Q: What is the target, and where does the binder sit?

A: The target is a protein containing a caspase family p20 domain. The site is an exposed strand edge and the helices around it, where a 93-residue minibinder lays its first strand and first helix. Every structure and binding outcome here is computed, not measured.

Q: Here is the target: IKSLEPKIIHGSKSVDSGISLDDSYKMDYPEMGLCIIINNKNFHKSTRMTSRSGTDVDAANLRETFINLKYEVRNKNDLTREEIVELMRNVSGEDHSKRRSFVCVLLSHSEEGISFGTNGPVDLKKITRIPRGSLPYPLQLFHQMLSLQ

And here is the starting binder: EELEEKLTVLINIPLSEDFSEEEKKEAIELLKEIFKRVFRIRRKSDDDDDEEEVKSMLNKFAAFDPNAIPIITIDSDGNASVYLIPRNDKDKQ

This is the structural model for those sequences.
């Protein structure tokens, strides 16, 4: 049973001619996608939330983990609720058509359905809707017609 | 007060109705691999015993709507929870 590692050997030819007809190339496969790590350690005093010691180690370990899974990893630190929403909005505007998946890790204080920016709560439901803007399959067109207008 | 320190993972793996059964299986295996690695970061030691817990959590995905986006949270003790967020169910205006 060949788990999941089917392809590996790429002579070198299709060197480039393959690129256009694709099948994805480069290895002829789509990229795994982005992994965004949001590492919130220090919170605004008005929130009364304590600093999260140890989170820097967790963020570093997660970065290495997802790099080893071949993700394009982006680390961010101490984002406010507004910055988190803006980040996800910007990411959703990127071209994800060659990306197999998307991962976002939030290291923060949390409650049911909520994670915290450094200045207050963020509803996870709002964040998950934003990254869908340019999914790699036709649903993107369908989504564009329904949710934007 | 009820605030917890959690590692929250939002994962969007495209599960299209047009995917073959093989492609759907590959997506589920990717979810399994991600969960196992993230779980190990929090639990840090005993690892291979967690395989059964991971399977149990992931079997719940198999019963879920493939158009839902799973959100996995893992608390500081390593306890995991899974929420599903529907893709099209936001504004009832």
């Amino acid at each position: 049973i060949k788990s999941l590692e089917p392809k590996i050997i790429h002579g070198s030819k299709s060197v480039d001619s393959g690129i256009s007809l694709d099948d994805s190339y480069k290895m002829d496969y789509p990229e795994m996608g982005l992994c965004i790590i949001i590492n919130n350690k220090n919170f605004h005093k008005s929130t009364r939330m304590t600093s999260r010691s140890g989170t820097d180690v967790d963020a570093a370990n997660l970065r290495e983990t997802f790099i080893n899974l071949k993700y394009e990893v982006r680390n961010k630190n101490d984002l406010t609720r507004e910055e988190i929403v803006e980040l996800m909005r910007n990411v959703s505007g990127e071209d994800h058509s060659k990306r197999r998946s998307f991962v976002c890790v939030l290291l923060s204080h949390s409650e049911e359905g909520i994670s915290f920016g450094t200045n207050g709560p963020v509803d996870l439901k709002k964040i998950t809707r934003i990254p869908r803007g340019s999914l790699p399959y036709p649903l993107q067109l369908f989504h564009q017609m329904l949710s934007l207008q | 007060e009820e605030l917890e320190e959690k590692l929250t993972v939002l994962i969007n793996i495209p599960l299209s109705e047009d995917f073959s059964e093989e492609e759907k299986k590959e997506a589920i295996e990717l979810l399994k691999e991600i969960f196992k690695r993230v779980f190990r970061i929090r639990r840090k030691s005993d690892d291979d015993d967690d395989e059964e817990e991971v399977k149990s959590m992931l079997n719940k995905f198999a019963a879920f709507d493939p158009n839902a986006i799973p959100i996995i949270t893992i608390d500081s003790d390593g306890n995991a929870s899974v929420y599903l967020i529907p893709r099209n169910d936001k504004d009832k205006q």

Call the best design so far the baseline. Suppose the binder takes the replacement V38->E. What happens to binding?

A: Predicted binding decreases sharply, so the baseline stays. V38, in the binder's first helix, rests against target F66, and the mutant has no reliable bound position. The likely problem is a charge pushed against an aromatic ring, where it sheds water with little compensation.

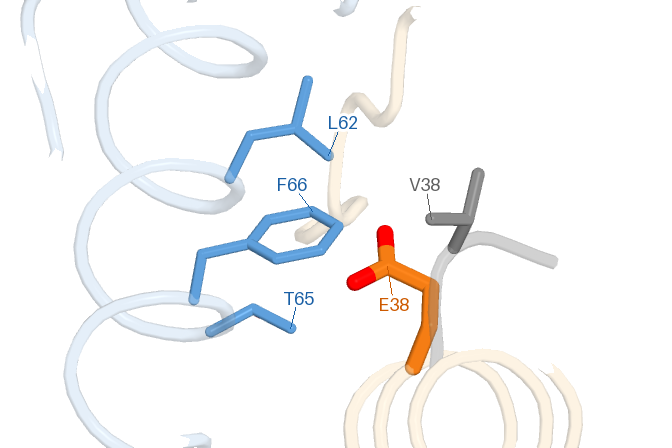
V38->E overlaid on the baseline pose near target L62, T65 and F66, with the old side chain gray, the new one orange and target residues blue. Throughout, dashed lines are the polar contacts of just the one model drawn; a bond that most other predictions lack is treated as absent in the text.

Q: K6->H with L10->I: good idea or bad idea for binding?

A: Good idea; predicted affinity rises, and this mutant becomes the baseline. Both positions lie in the first strand and keep their backbone hydrogen bonds, to target S108 and C104 respectively. H6 still touches target S110 and adds a hydrogen bond to it. I10 stays against target L106, I127 and T128 but gives up packing against C104, and the pose shifts. Isoleucine's preference for strands may help, though neither replacement can take the credit alone.

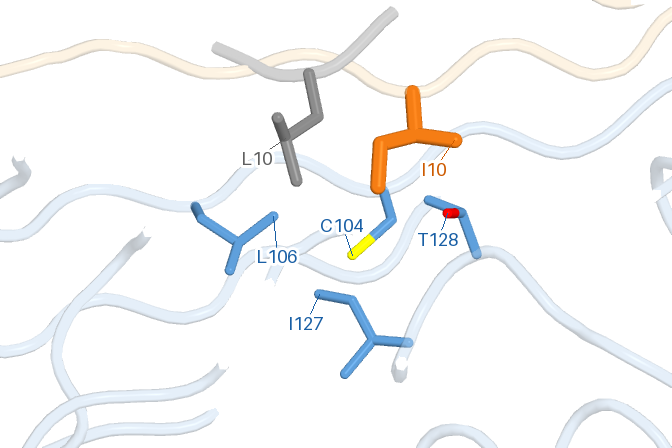
L10->I beside target C104, L106, I127 and T128.

Q: Rate H6->G as positive, negative or null for affinity.

A: Null, by the prediction, so H6 stays. Glycine loses both the packing and the hydrogen bond with target S110, yet keeps the backbone bond to S108. That suggests the histidine side chain adds little to the strand pairing.

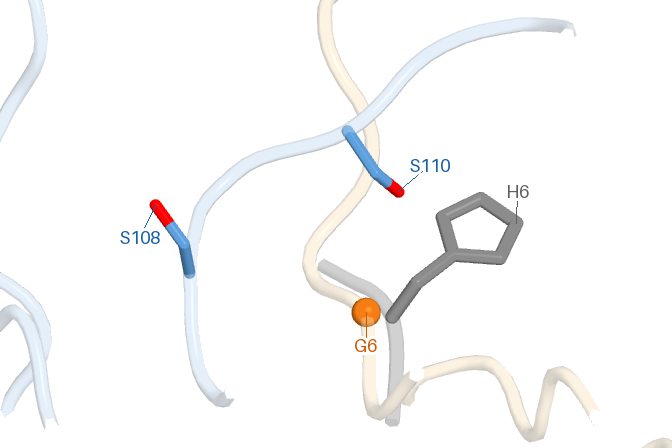
H6->G beside target S108 and S110.

Q: Would a mutant with I11->M and L30->E bind more weakly than the baseline, or more strongly?

A: Far more weakly, the model suggests, and neither is kept. In the baseline, I11 in the first strand only grazes target F102 and V103, while L30 in the first helix leans on target M32. The mutant cannot be placed with confidence. A charge at that greasy methionine contact is a plausible cause, but the two effects cannot be separated.

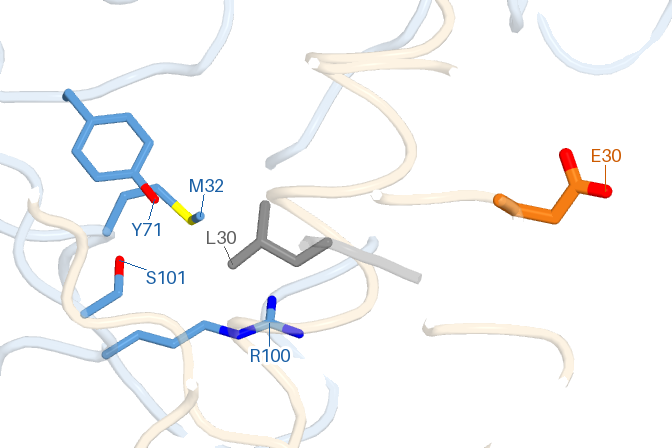
L30->E overlaid on the baseline pose near target M32, Y71, R100 and S101.

Q: Is the binder improved by I34->K?

A: It appears not; modelled binding worsens greatly, so I34 stays. It sits one helical turn from V38 and shares its partner, target F66. With lysine, no convincing complex emerges. This helix face probably needs nonpolar side chains to cover the ring.

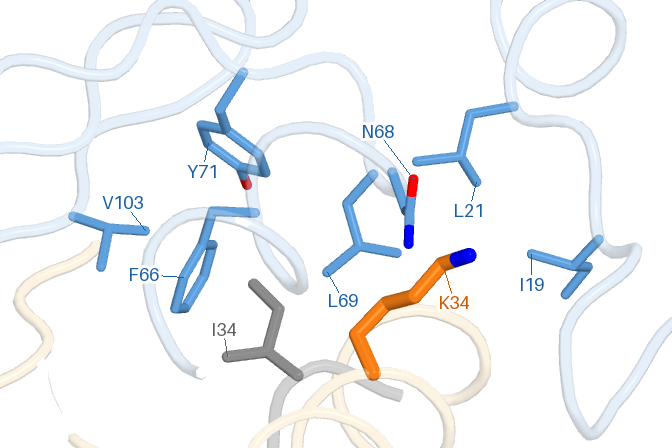
I34->K overlaid on the baseline pose near target residues including F66, L69, Y71 and V103.

Q: If I85->L goes in, what happens to binding?

A: Predicted binding stays put, and the baseline keeps I85. This third-strand residue touches target K125 and T128 in the starting design but has no consistent partner in the baseline. Leucine reaches T128, a contact apparently too modest to matter.

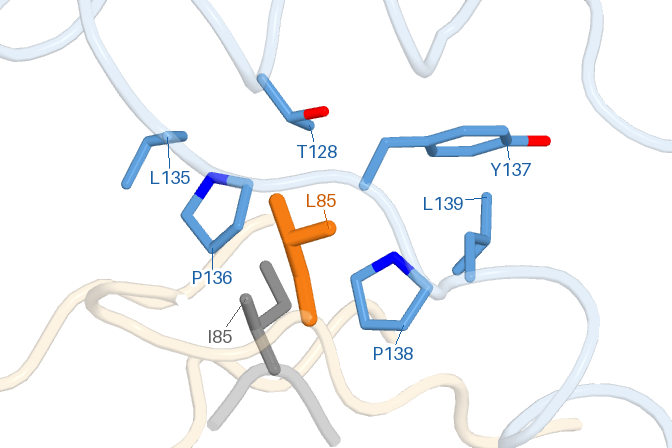
I85->L with target T128 and the stretch from L135 to L139.

Q: Is E4->S a good idea or a bad one?

A: Neither, really. Computed binding holds steady, and E4 remains. At the start of the first strand, E4 makes a backbone hydrogen bond with target S110, whereas serine only brushes S108, H109 and S110. This end of the pairing seems able to loosen at little cost.

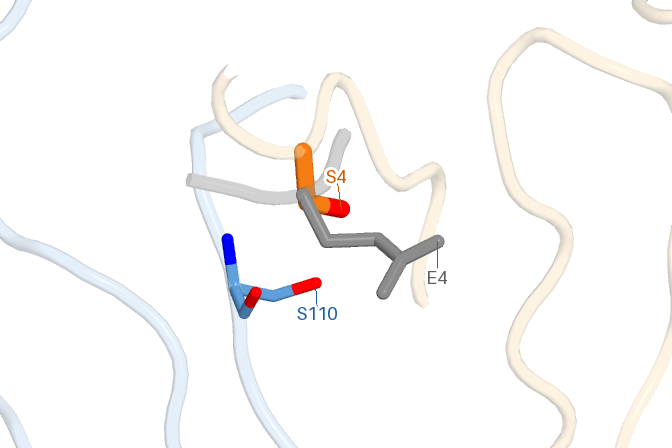
E4->S beside target S110.

Q: How does E4->D rate for affinity: positive, negative or null?

A: Null is the expectation, and the baseline is unchanged. Aspartate keeps the charge on a shorter side chain, loses the backbone bond to target S110 and just skims H109. Elsewhere, binder E26 comes to rest on target Q140. With serine and aspartate both tolerated, position 4 appears to need neither glutamate's charge nor its length.

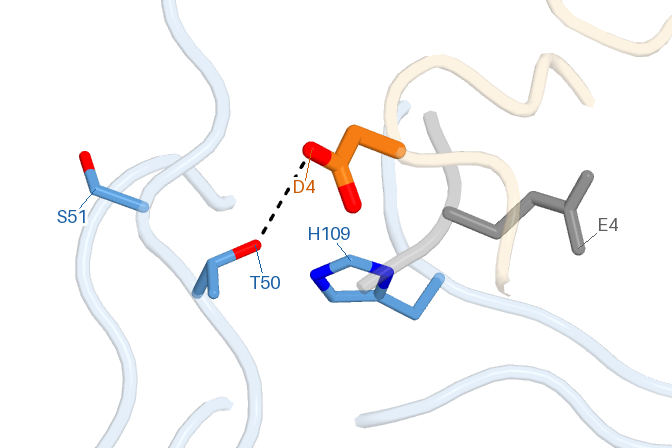
E4->D near target T50, S51 and H109, with the old binder overlaid on the new pose.

Q: Would the L7->I mutant bind more weakly or more strongly?

A: More strongly, according to the prediction, making it the new baseline. In the first strand, L7 touches target L62, V105 and L107; isoleucine retains L62 and L107. As the pose shifts, binder I85 meets target L124 and binder I71 leaves target T128. Isoleucine branches next to the backbone, which favors an extended strand, so the gain may reflect a better shape for this nonpolar patch.

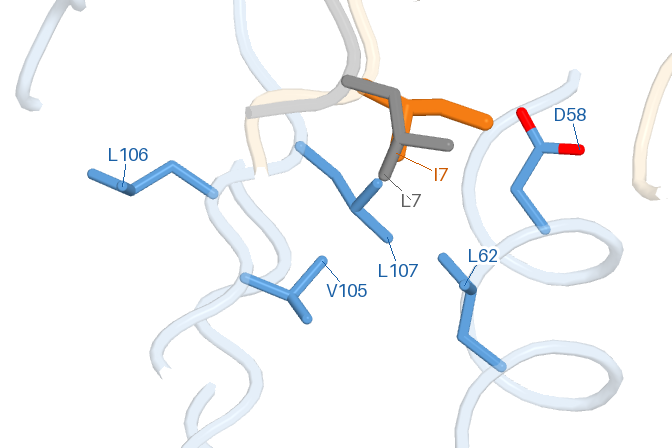
L7->I among target D58, L62, V105, L106 and L107.

Q: Does H6->K improve the binder?

A: It appears so; predicted binding rises, and the original lysine returns to the baseline. K6 keeps the backbone bond to target S108 and the packing against S110, without histidine's hydrogen bond to S110. The pose moves again, bringing binder I7 against target D58. That extra hydrogen bond thus looks dispensable. It also hints that L10->I drives the earlier paired gain, though the intervening change at position 7 leaves this uncertain.

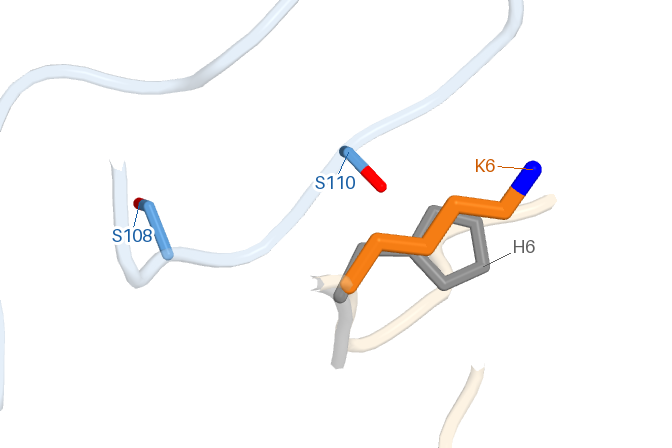
H6->K beside target S108 and S110.

Q: What happens to binding with L3->I?

A: It stays put in the model, so L3 is retained. From the loop before the first strand, leucine nestles against target M49, E111 and F116. Isoleucine keeps those partners and adds H109. The two equally sized, nonpolar side chains seem to cover this patch about as well as each other.

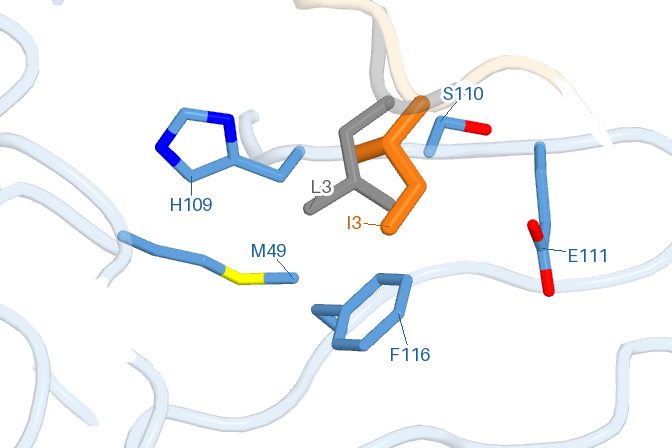
L3->I among target M49, H109, S110, E111 and F116.

Q: P86->D: good idea or bad idea?

A: Good idea; computed affinity rises, and D86 joins the baseline. Neither proline nor aspartate at this third-strand position holds a lasting contact with the target, so the contacts do not explain the gain. Proline restricts the backbone and lacks an amide hydrogen, so removing it might help the binder's own strand, but that is conjecture.

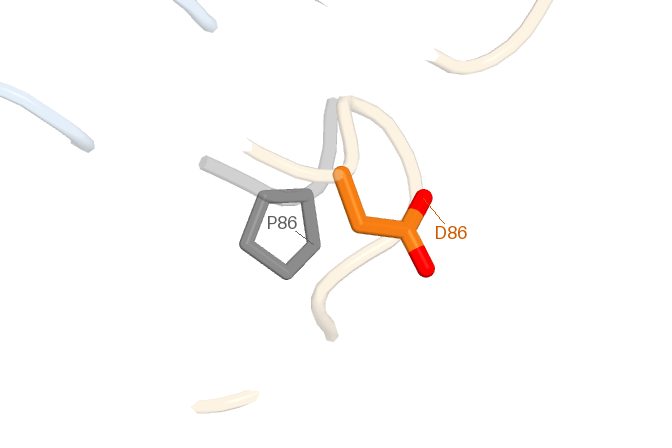
P86->D, with no target residue near enough to show.

Q: Rate S16->P together with S76->K: positive, negative or null?

A: Strongly negative for predicted affinity, and both are dropped. These loop serines have no regular partners on the target, yet the mutant has no dependable bound arrangement. Lost contacts offer no explanation. Proline could distort a loop, or lysine could bring an unfavorable charge, and the pair does not reveal which matters.

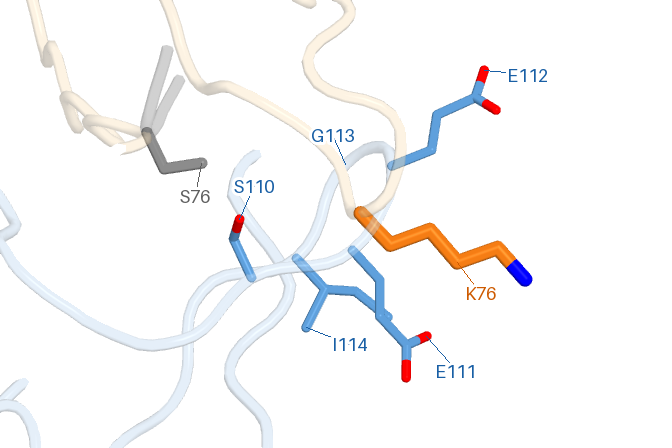
S76->K overlaid on the baseline pose near target S110 through I114.

Q: Would the D91->E mutant be a weaker or stronger binder than the baseline?

A: Probably neither; the predictions are roughly equal, and D91 stays. Neither residue engages the target steadily from this loop near the binder's end. Lengthening the side chain while keeping its charge presumably changes little there.

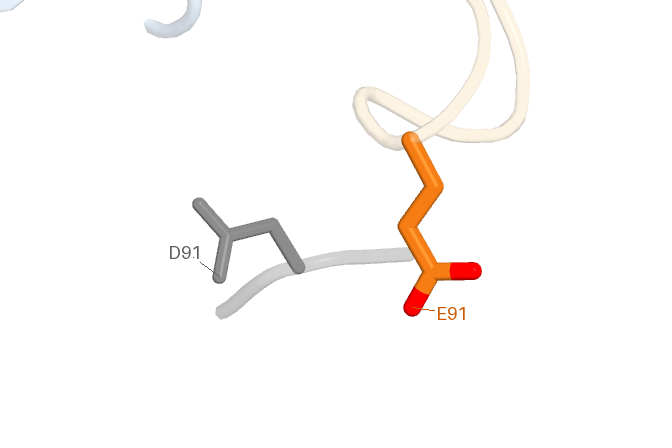
D91->E, with the old binder overlaid on the new pose and no target residue near enough to show.

Q: Is the binder any better with E2->K?

A: It appears not; modelled binding hardly changes, so E2 remains. This position in the opening loop makes no persistent target contact with either side chain, which may be why even a charge reversal is tolerated.

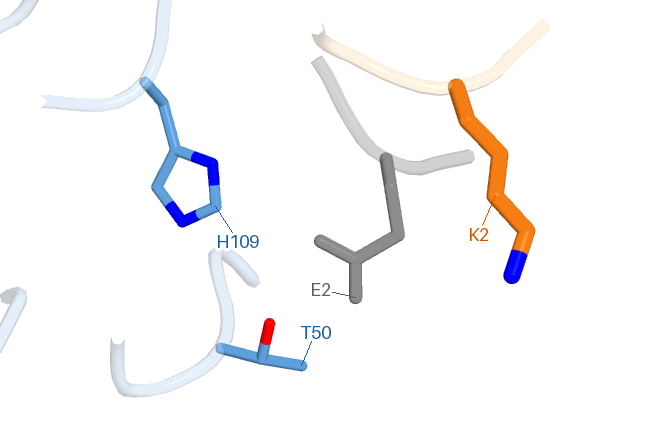
E2->K near target T50 and H109.

Q: Suppose V38->D is introduced. What happens to binding?

A: Predicted binding decreases steeply, and V38 stays. Valine in the first helix still covers target F66, while the aspartate mutant has no trustworthy placement. Glutamate fares similarly, so the likely trouble is a charge on a nonpolar surface, whatever the side chain's length.

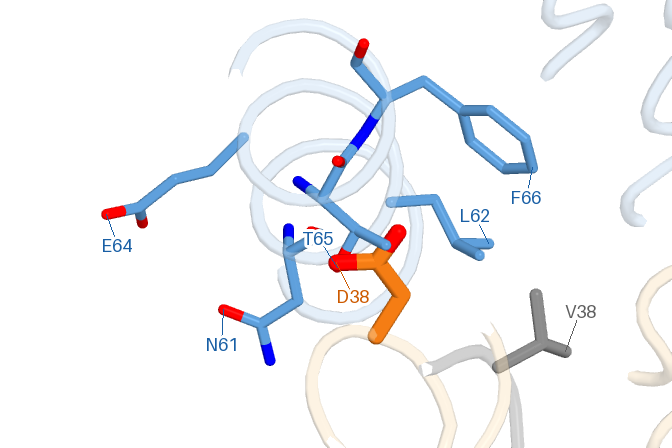
V38->D overlaid on the baseline pose near target N61, L62, E64, T65 and F66.

Q: Which design comes out best overall?

A: The one carrying L7->I, L10->I and P86->D, with lysine back at position 6. It is predicted to bind far better than the start, and its interface is modelled with confidence.

Its sequence is: EELEEKITVIINIPLSEDFSEEEKKEAIELLKEIFKRVFRIRRKSDDDDDEEEVKSMLNKFAAFDPNAIPIITIDSDGNASVYLIDRNDKDKQ

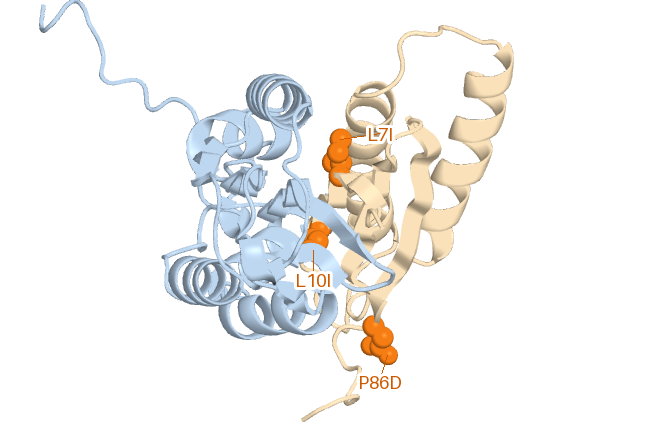
The whole final complex, with the target pale blue, the binder pale orange and side chains that differ from the start as orange spheres.

Q: What does this target want from a binder?

A: The predictions favor a strand whose backbone pairs with the target's edge, through binder positions 4, 6, 8, 10 and 12 opposite target S110, S108, L106, C104 and F102. Isoleucine suits position 7, against target L62 and L107, and probably position 10, against L106, I127 and T128, although that replacement is never tested alone. Lysine is preferred to histidine at position 6 once both isoleucines are present. Position 3 accepts leucine or isoleucine, and position 4 tolerates smaller polar residues.

They also favor a nonpolar helix face, with binder I34 and V38 on target F66 and, less certainly, L30 on target M32. In the final model, binder E5, R42 and D89 form salt bridges with target R52, D58 and K125 respectively, though no replacement tests their worth. Away from the contacts, aspartate is favored over proline at binder position 86.

The main thing to avoid is charge on that helix face. Loops also deserve care: positions 2 and 91 tolerate their replacements, but S16->P with S76->K severely weakens predicted binding even though neither serine grips the target.